# Designing a nanobody against a DUF302 domain-containing protein

A helix-borne phenylalanine, with two lysines close by in sequence, marks this site on a DUF302 domain-containing protein from Sulfolobaceae. The binder is a 113-residue nanobody (VHH). All structures and effects on binding described here come from computation, and none has been measured.

Target sequence: MFNVKECKLGFNECVKTLIERIKSSGAEVFAIIDHSENARKVGLSLEPTIVIYFGNPSVGTLLMLHNRHVAYELPLRFLVWSENNVVKIGYRKPSEVGEEYDIRNKELLDKMDKFVEGLLSNL

Starting nanobody: QVQLVESGGGLVQPGRSLRLSCAASGYIDDIDFMAWYRQAPGKQRELVASIFVDLFINYADSVKGRFTISRDNGKNTVYLQMNSLKPEDTAVYYCNVGFSDYWGQGTQVTVSS

Structure prediction before any mutation:
Amino acid sequence: MFNVKECKLGFNECVKTLIERIKSSGAEVFAIIDHSENARKVGLSLEPTIVIYFGNPSVGTLLMLHNRHVAYELPLRFLVWSENNVVKIGYRKPSEVGEEYDIRNKELLDKMDKFVEGLLSNL
Amino acid sequence: QVQLVESGGGLVQPGRSLRLSCAASGYIDDIDFMAWYRQAPGKQRELVASIFVDLFINYADSVKGRFTISRDNGKNTVYLQMNSLKPEDTAVYYCNVGFSDYWGQGTQVTVSS
């Protein structure tokens, strides 16, 4: 299930704030994919759209040791996009992903849910 | 409404220890992110340590191995154990919870001969 939350900030400020929070938590930003920049490079127009790939290798490895296939869904991601002057953040709950991959460590998945949703607090 | 009360600061000699605490009140939901920041005169406020859902603990490079962040389960209280204090640790220390815009008065830590 894909979850969507509105961000009260402008697009660039929302992205900057999310990156700062991820780093403040001790997690890493592994990659940022700027789809609107990629579109512009080939002469197409797309409202601002990026994906932030983030997480912690120690936590991700624990999931992959349980079911290697979950690596296809990792690292965690925030989709941030602008739509009709509204900035939105999309994500999948780690527990929902873990359920699809038969990962039984509910305590870890619950903590990961709180982490992802906590990063979005007061936005 | 959230209120933050920092305590435990003081004047100490280099090499000594202090334990800071921060009580967060007025918050109904569980607080998942708790952090300590500090601000020295003429400098920007900087992150010192954070704890997130007991899953991630982060420290600024300048305090690693000397400071320990912890929280009291069942209470919205965060602690900072500061060992081997240096003059460079002199600052007002603030806590933050939930990535809130609220800041308390802070607690002064002064490390001086």

Numbering is sequential along each chain and follows no antibody scheme. Replacements are always in the binder, and each mutant is built on and compared with the current lead, initially the starting design.

In that design, CDR2 residues Phe52, Leu55 and Phe56 cover a largely nonpolar target patch that includes Val59, Met112, Phe115 and Leu119. Binder Ser50 and Asn58 hydrogen bond to the backbone of target Ser24, while Phe99 in CDR3 rests against target Arg21 and Leu119.

## Phe52 to Trp and Gly98 to Asp

Replacing Phe52 with Trp and Gly98 with Asp is expected to reduce affinity sharply. In CDR2, Phe52 touches target Ser25, Phe115, Gly118 and Leu119, whereas the larger Trp keeps only the first two. In CDR3, Asp98 loses the backbone hydrogen bond that Gly98 makes to target Asn122. Binder Asp32 and Val53 also leave target Lys114, so the added bulk may shift the whole fit. The starting design remains the current lead.

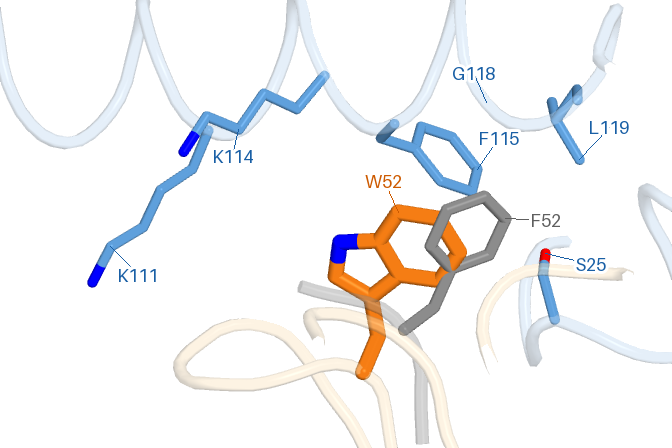
Phe52 to Trp near target Phe115, Gly118 and Leu119, with the old side chain gray, the new one orange and target residues blue. Only one of the repeated predictions is pictured each time, with dashes for its possible hydrogen bonds; only those that persist from model to model count as bonds in the text.

## Val53 to Ala and Phe56 to Leu

Changing Val53 to Ala and Phe56 to Leu, both in CDR2, is expected to enhance affinity. Ala53 keeps the contact with target Lys114 and adds Phe115. Leu56 gives up target Val59, retains the target's Asn56 and Phe115, and picks up Ser25 and Ala27. Binder Leu55 now reaches Phe115 too, and Asn58 gains target Ser25. Smaller nonpolar side chains plausibly let the loop settle around the target's aromatic ring. This mutant becomes the current lead.

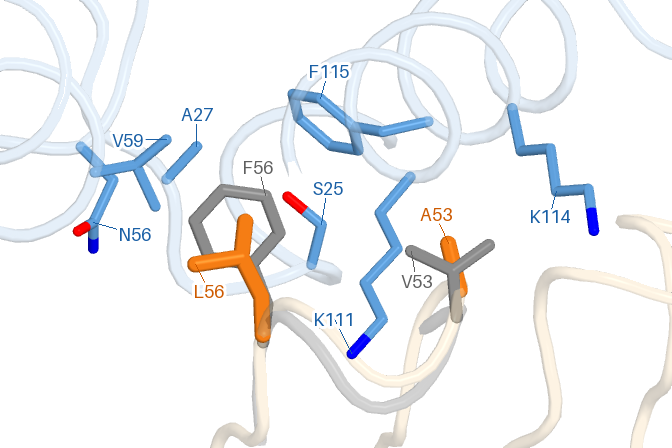
Val53 to Ala and Phe56 to Leu, with target Ser25, Ala27, Lys114 and Phe115.

## Leu56 to Ser and Asn58 to Leu

With Leu56 changed to Ser and Asn58 to Leu, affinity is expected to fall steeply. No reliable bound arrangement emerges, so only the old contacts offer clues. Ser would remove most of the nonpolar surface that Leu56 sets against target Ala27 and Phe115, and a Leu side chain cannot reproduce the hydrogen bonds from Asn58 to the backbone of target Lys23 and Ser24. Neither replacement is kept.

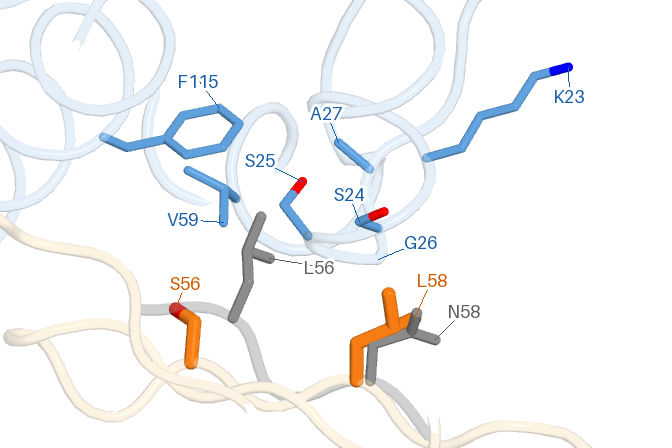
Leu56 to Ser and Asn58 to Leu, laid onto the earlier design's pose near target Lys23, Ser24, Ala27 and Phe115.

## Phe52 to Leu and Asn58 to Phe

The mutant combining Phe52 to Leu with Asn58 to Phe is expected to enhance affinity. Leu52 reaches the same four target residues as Phe52, so a ring seems unnecessary there. Phe58 gives up the hydrogen bonds of Asn58 and lies against target Ser24 and Gly26, while binder Leu56 loses target Ser25. A flat ring may suit a surface left open by such small residues, although the benefit cannot be assigned to either replacement alone. Both enter the current lead.

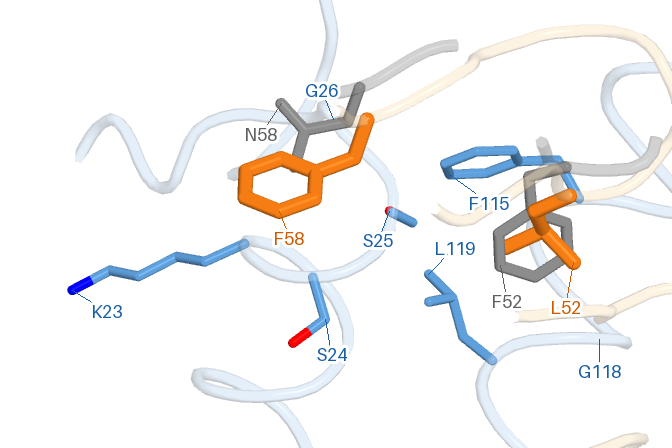
Phe52 to Leu and Asn58 to Phe, with target Ser24, Gly26, Phe115 and Leu119.

## Phe99 to Leu and Ser100 to Asn

A large reduction in affinity is expected from Phe99 to Leu together with Ser100 to Asn. The model cannot place this CDR3 mutant with confidence. Ser100 only grazes target Asn122, whereas Phe99 lies against target Arg21 and Leu119. An aromatic face suits both arginine and leucine as partners, which makes losing the ring the likelier cause. The current lead stands.

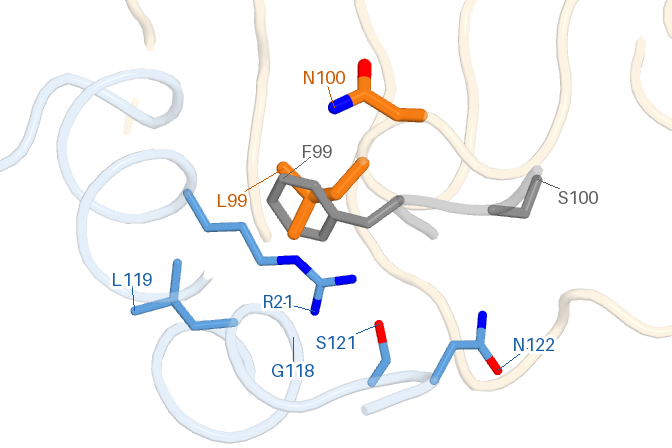
Phe99 to Leu and Ser100 to Asn, near target Arg21, Leu119 and Asn122.

## Leu55 to Gly and Leu56 to Ile

Turning Leu55 to Gly and Leu56 to Ile is expected to reduce affinity greatly, and yields no dependable pose. Leu55 spans target Val59, Lys111, Met112 and Phe115; Gly would strip away that side chain and could loosen the loop. Ile stays nonpolar but branches closer to the backbone, which might disturb the fit at position 56 against target Ala27 and Phe115. Both leucines stay.

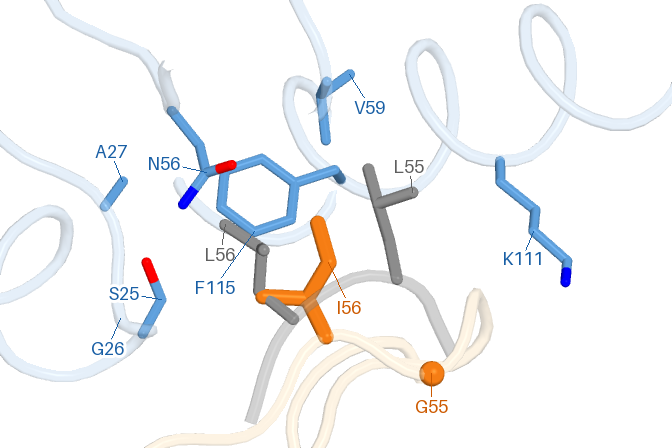
Leu55 to Gly and Leu56 to Ile, overlaid on the earlier design's pose beside target Ala27, Val59, Lys111 and Phe115.

## Ala53 to Trp and Ser100 to Tyr

Ala53 to Trp, paired with Ser100 to Tyr, is expected to reduce affinity severely. The bound position is again uncertain. Ala53 sits against target Lys114 and Phe115, where an indole ring probably lacks room, though Tyr100 might also disturb the edge near target Asn122. The mutant is set aside.

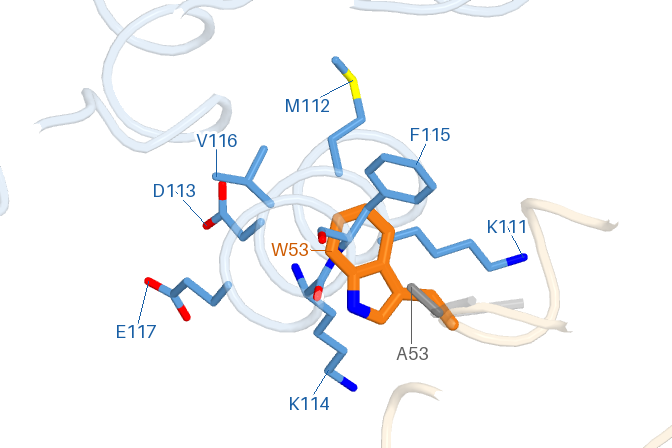
Ala53 to Trp, placed on the earlier design's pose by target Lys111, Lys114 and Phe115.

## Ile57 to Asn and Ser100 to His

Enhanced affinity is expected when Ile57 goes to Asn and Ser100 to His. The new side chains' contacts do not explain it: Asn57 in CDR2 merely brushes target Ser25 and Gly26, as Ile did, and His100 has no stable partner.

Elsewhere, CDR1 residues Asp30 and Ile31 gain contact with target Lys114, Asp30 through a salt bridge. Binder Leu52 loses target Ser25, and Gly98 its hydrogen bond to target Asn122. The effect may therefore be indirect, through loop shape or binder orientation. This mutant takes over as the current lead.

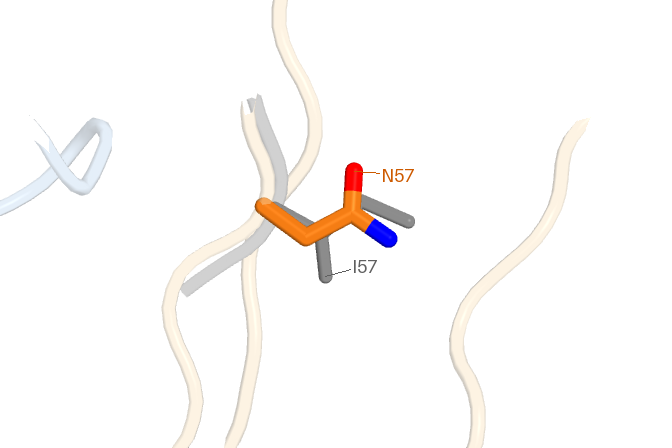
Ile57 to Asn, with no target residue near enough to be drawn.

## Leu52 to Tyr and Ala53 to Val

Replacing Leu52 with Tyr and Ala53 with Val is expected to reduce affinity considerably. Tyr52 hydrogen bonds to the backbone of target Phe115 and Leu119 and touches Ser25, but loses Gly118. Val53 keeps the partners of Ala53. In CDR1, Asp30 and Ile31 no longer pack against target Lys114, and Ile31 also leaves target Glu117. Extra bulk in CDR2 may cost more in fit than the hydrogen bonds return. The current lead is unchanged.

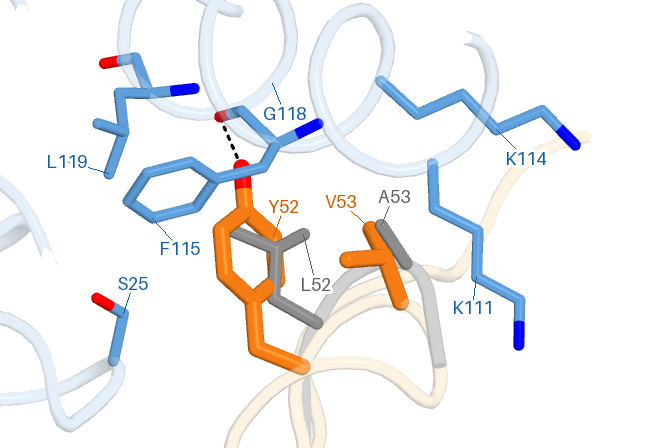
Leu52 to Tyr and Ala53 to Val, with target Lys114, Phe115, Gly118 and Leu119.

## Ile31 to Asn and Phe58 to Trp

The pairing of Ile31 to Asn with Phe58 to Trp is expected to reduce affinity. Ile31 rests on target Lys114 and Glu117, whose carbon stems can accept a nonpolar partner, but Asn31 makes no lasting contact. Binder Asp30 loses its salt bridge, and Phe33 leaves target Ser24. Trp58 and Leu52 gain target Ser25, and binder Gly98 and His100 hydrogen bond to target Asn122, yet these gains apparently fail to offset the weaker CDR1 contact. Neither replacement is adopted.

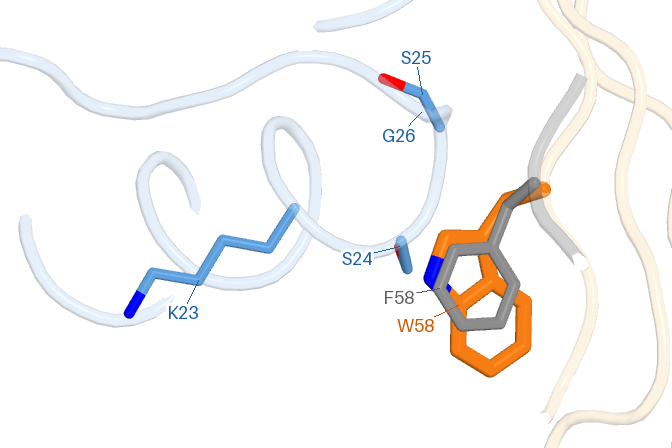
Phe58 to Trp beside target Ser24, Ser25 and Gly26.

## Ala53 to Leu and Phe99 to Tyr

Affinity is expected to drop markedly with Ala53 to Leu and Phe99 to Tyr. Leu53 trades target Phe115 for Lys111. Tyr99 keeps target Arg21 and Leu119, adds Gly118 and hydrogen bonds to Ser25. Binder Asp32 gains target Lys114, but Asp30 and Ile31 lose it, salt bridge included. Crowding at position 53 is a reasonable suspect, though the new hydroxyl could also shift the binder. The current lead holds.

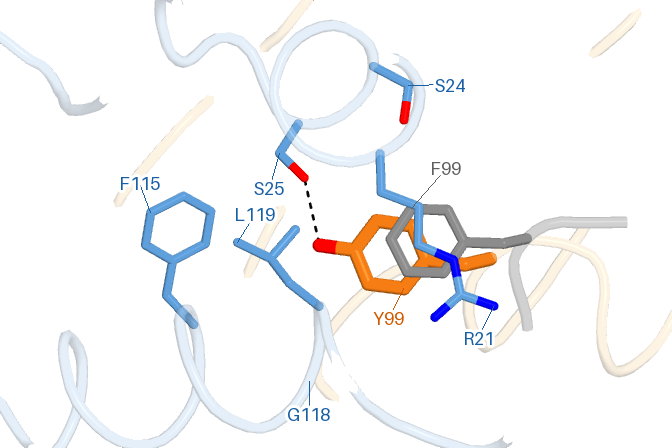
Phe99 to Tyr among target Arg21, Ser25, Gly118 and Leu119.

## Ile31 to Asn and Phe99 to Glu

Combining Ile31 to Asn with Phe99 to Glu is expected to reduce affinity by a wide margin. Glu99 still touches target Arg21 but forms no salt bridge with it, and loses target Leu119. Asn31 contacts target Lys114 and hydrogen bonds to its backbone, while losing target Glu117; the Asp30 salt bridge disappears. The predicted loss exceeds that of the earlier Asn31 mutant, hinting that a charge poorly replaces the ring at position 99. The pair is dropped.

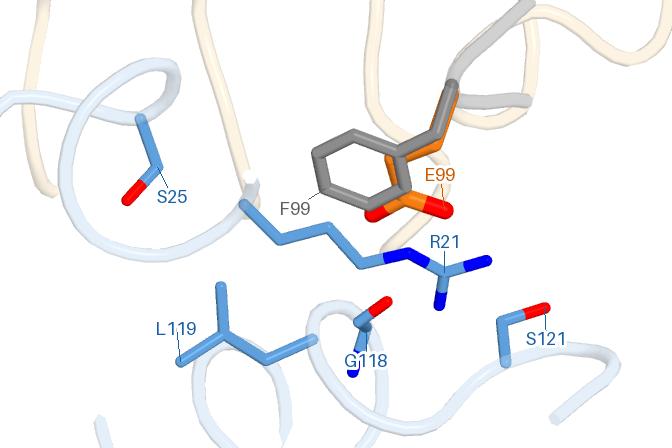
Phe99 to Glu near target Arg21 and Leu119.

## Ala53 to Val and Phe58 to Asn

Returning Ala53 to Val and Phe58 to Asn, their starting identities, is expected to reduce affinity strongly. Asn58 recovers its hydrogen bonds to the backbone of target Lys23 and Ser24, while Val53 exchanges target Phe115 for Lys111. Those bonds evidently do not make up for the lost ring, the larger residue at position 53, or both. Ala53 and Phe58 are retained.

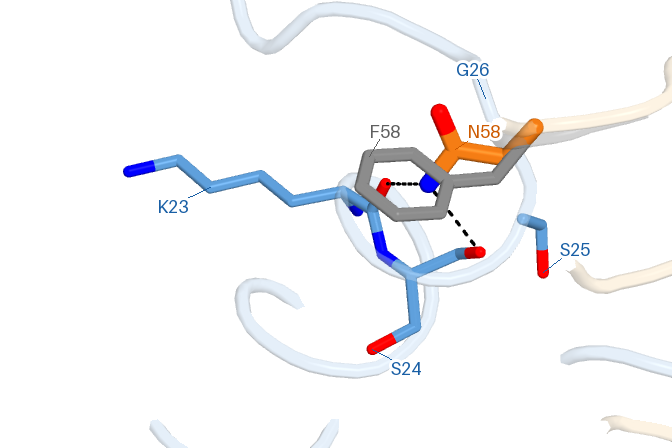
Phe58 to Asn alongside target Lys23, Ser24 and Gly26.

## Phe33 to Tyr and Leu56 to Arg

For Phe33 to Tyr with Leu56 to Arg, the expectation is a major reduction in affinity. The prediction settles on no convincing complex. Phe33 in CDR1 touches target Ser24, and Tyr adds only a hydroxyl. Arg is the more drastic change, putting a long, charged side chain where Leu56 covers target Ala27 and Phe115. Neither is carried forward.

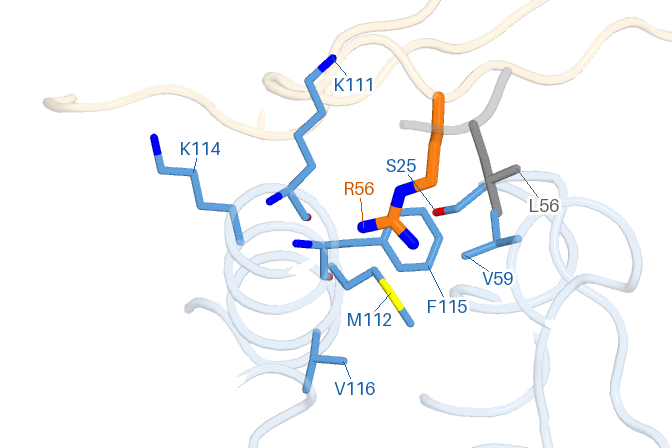
Leu56 to Arg, superimposed on the earlier design's pose near target Val59, Lys111 and Phe115.

## Asp30 to Tyr and Ala53 to Ile

Changing Asp30 to Tyr and Ala53 to Ile is expected to reduce affinity heavily. Tyr30 abandons target Lys114 for Ser121 and Asn122, hydrogen bonding to the latter. Ile53 swaps target Phe115 for Lys111, as Leu did. Binder Ile31 and Phe33 lose their target contacts too. Both the missing charge pair and crowding at position 53 could contribute. The current lead stays in place.

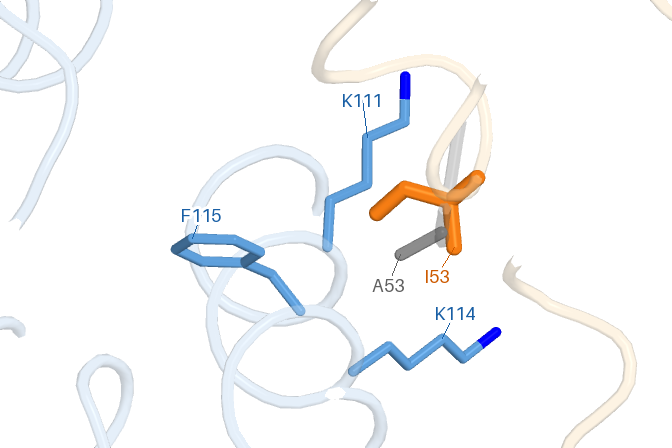
Ala53 to Ile against target Lys111, Lys114 and Phe115.

## Asp30 to Ile and Asp101 to Trp

The mutant carrying Asp30 to Ile and Asp101 to Trp is expected to reduce affinity. Ile30 cannot form the salt bridge to target Lys114 and finds no steady partner. In CDR3, Trp101 touches target Asn122 without the hydrogen bond Asp101 makes. Binder Ile31 and Phe33 again disengage. Nonpolar bulk seems a poor substitute for these polar contacts, and the mutant is not kept.

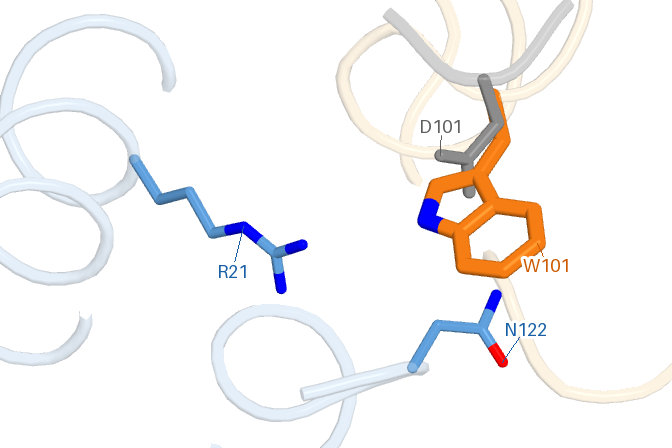
Asp101 to Trp near target Arg21 and Asn122.

## The final design and what the target favors

The best design is the lead established by Ile57 to Asn and Ser100 to His. It also carries Phe52 to Leu, Val53 to Ala, Phe56 to Leu and Asn58 to Phe. Its interface is modelled with confidence, and its affinity is expected to be greatly enhanced over the start.

Final nanobody: QVQLVESGGGLVQPGRSLRLSCAASGYIDDIDFMAWYRQAPGKQRELVASILADLLNFYADSVKGRFTISRDNGKNTVYLQMNSLKPEDTAVYYCNVGFHDYWGQGTQVTVSS

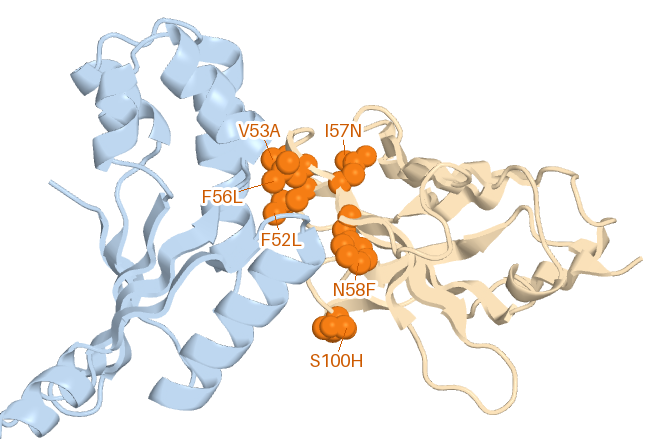
The final complex, with the target pale blue, the binder pale orange and side chains that differ from the start as orange spheres.

Because replacements come in pairs, preferences at single positions are inferences. The predictions favor a compact nonpolar CDR2 around target Phe115, with leucines at binder positions 52, 55 and 56 and a small Ala at 53. They also favor two phenylalanines: Phe58 over target Ser24 and Gly26, and Phe99 against target Arg21 and Leu119.

At the rim, the favored design pairs binder Asp30 with target Lys114 and binder Asp54 with target Lys111, supported by nonpolar Ile31 beside the first pair. Binder Ser50 and Asp101 hydrogen bond to target Ser24 and Asn122, respectively. Binder Asn57 and His100 are worth keeping together, despite making little direct contact.

The predictions argue against enlarging position 53, placing Trp or Tyr at 52, removing the side chain at 55, putting polar or charged residues at 56, or replacing Phe99. They give little reason to pursue extra hydrogen bonds at the expense of nonpolar fit or the CDR1 contacts with target Lys114.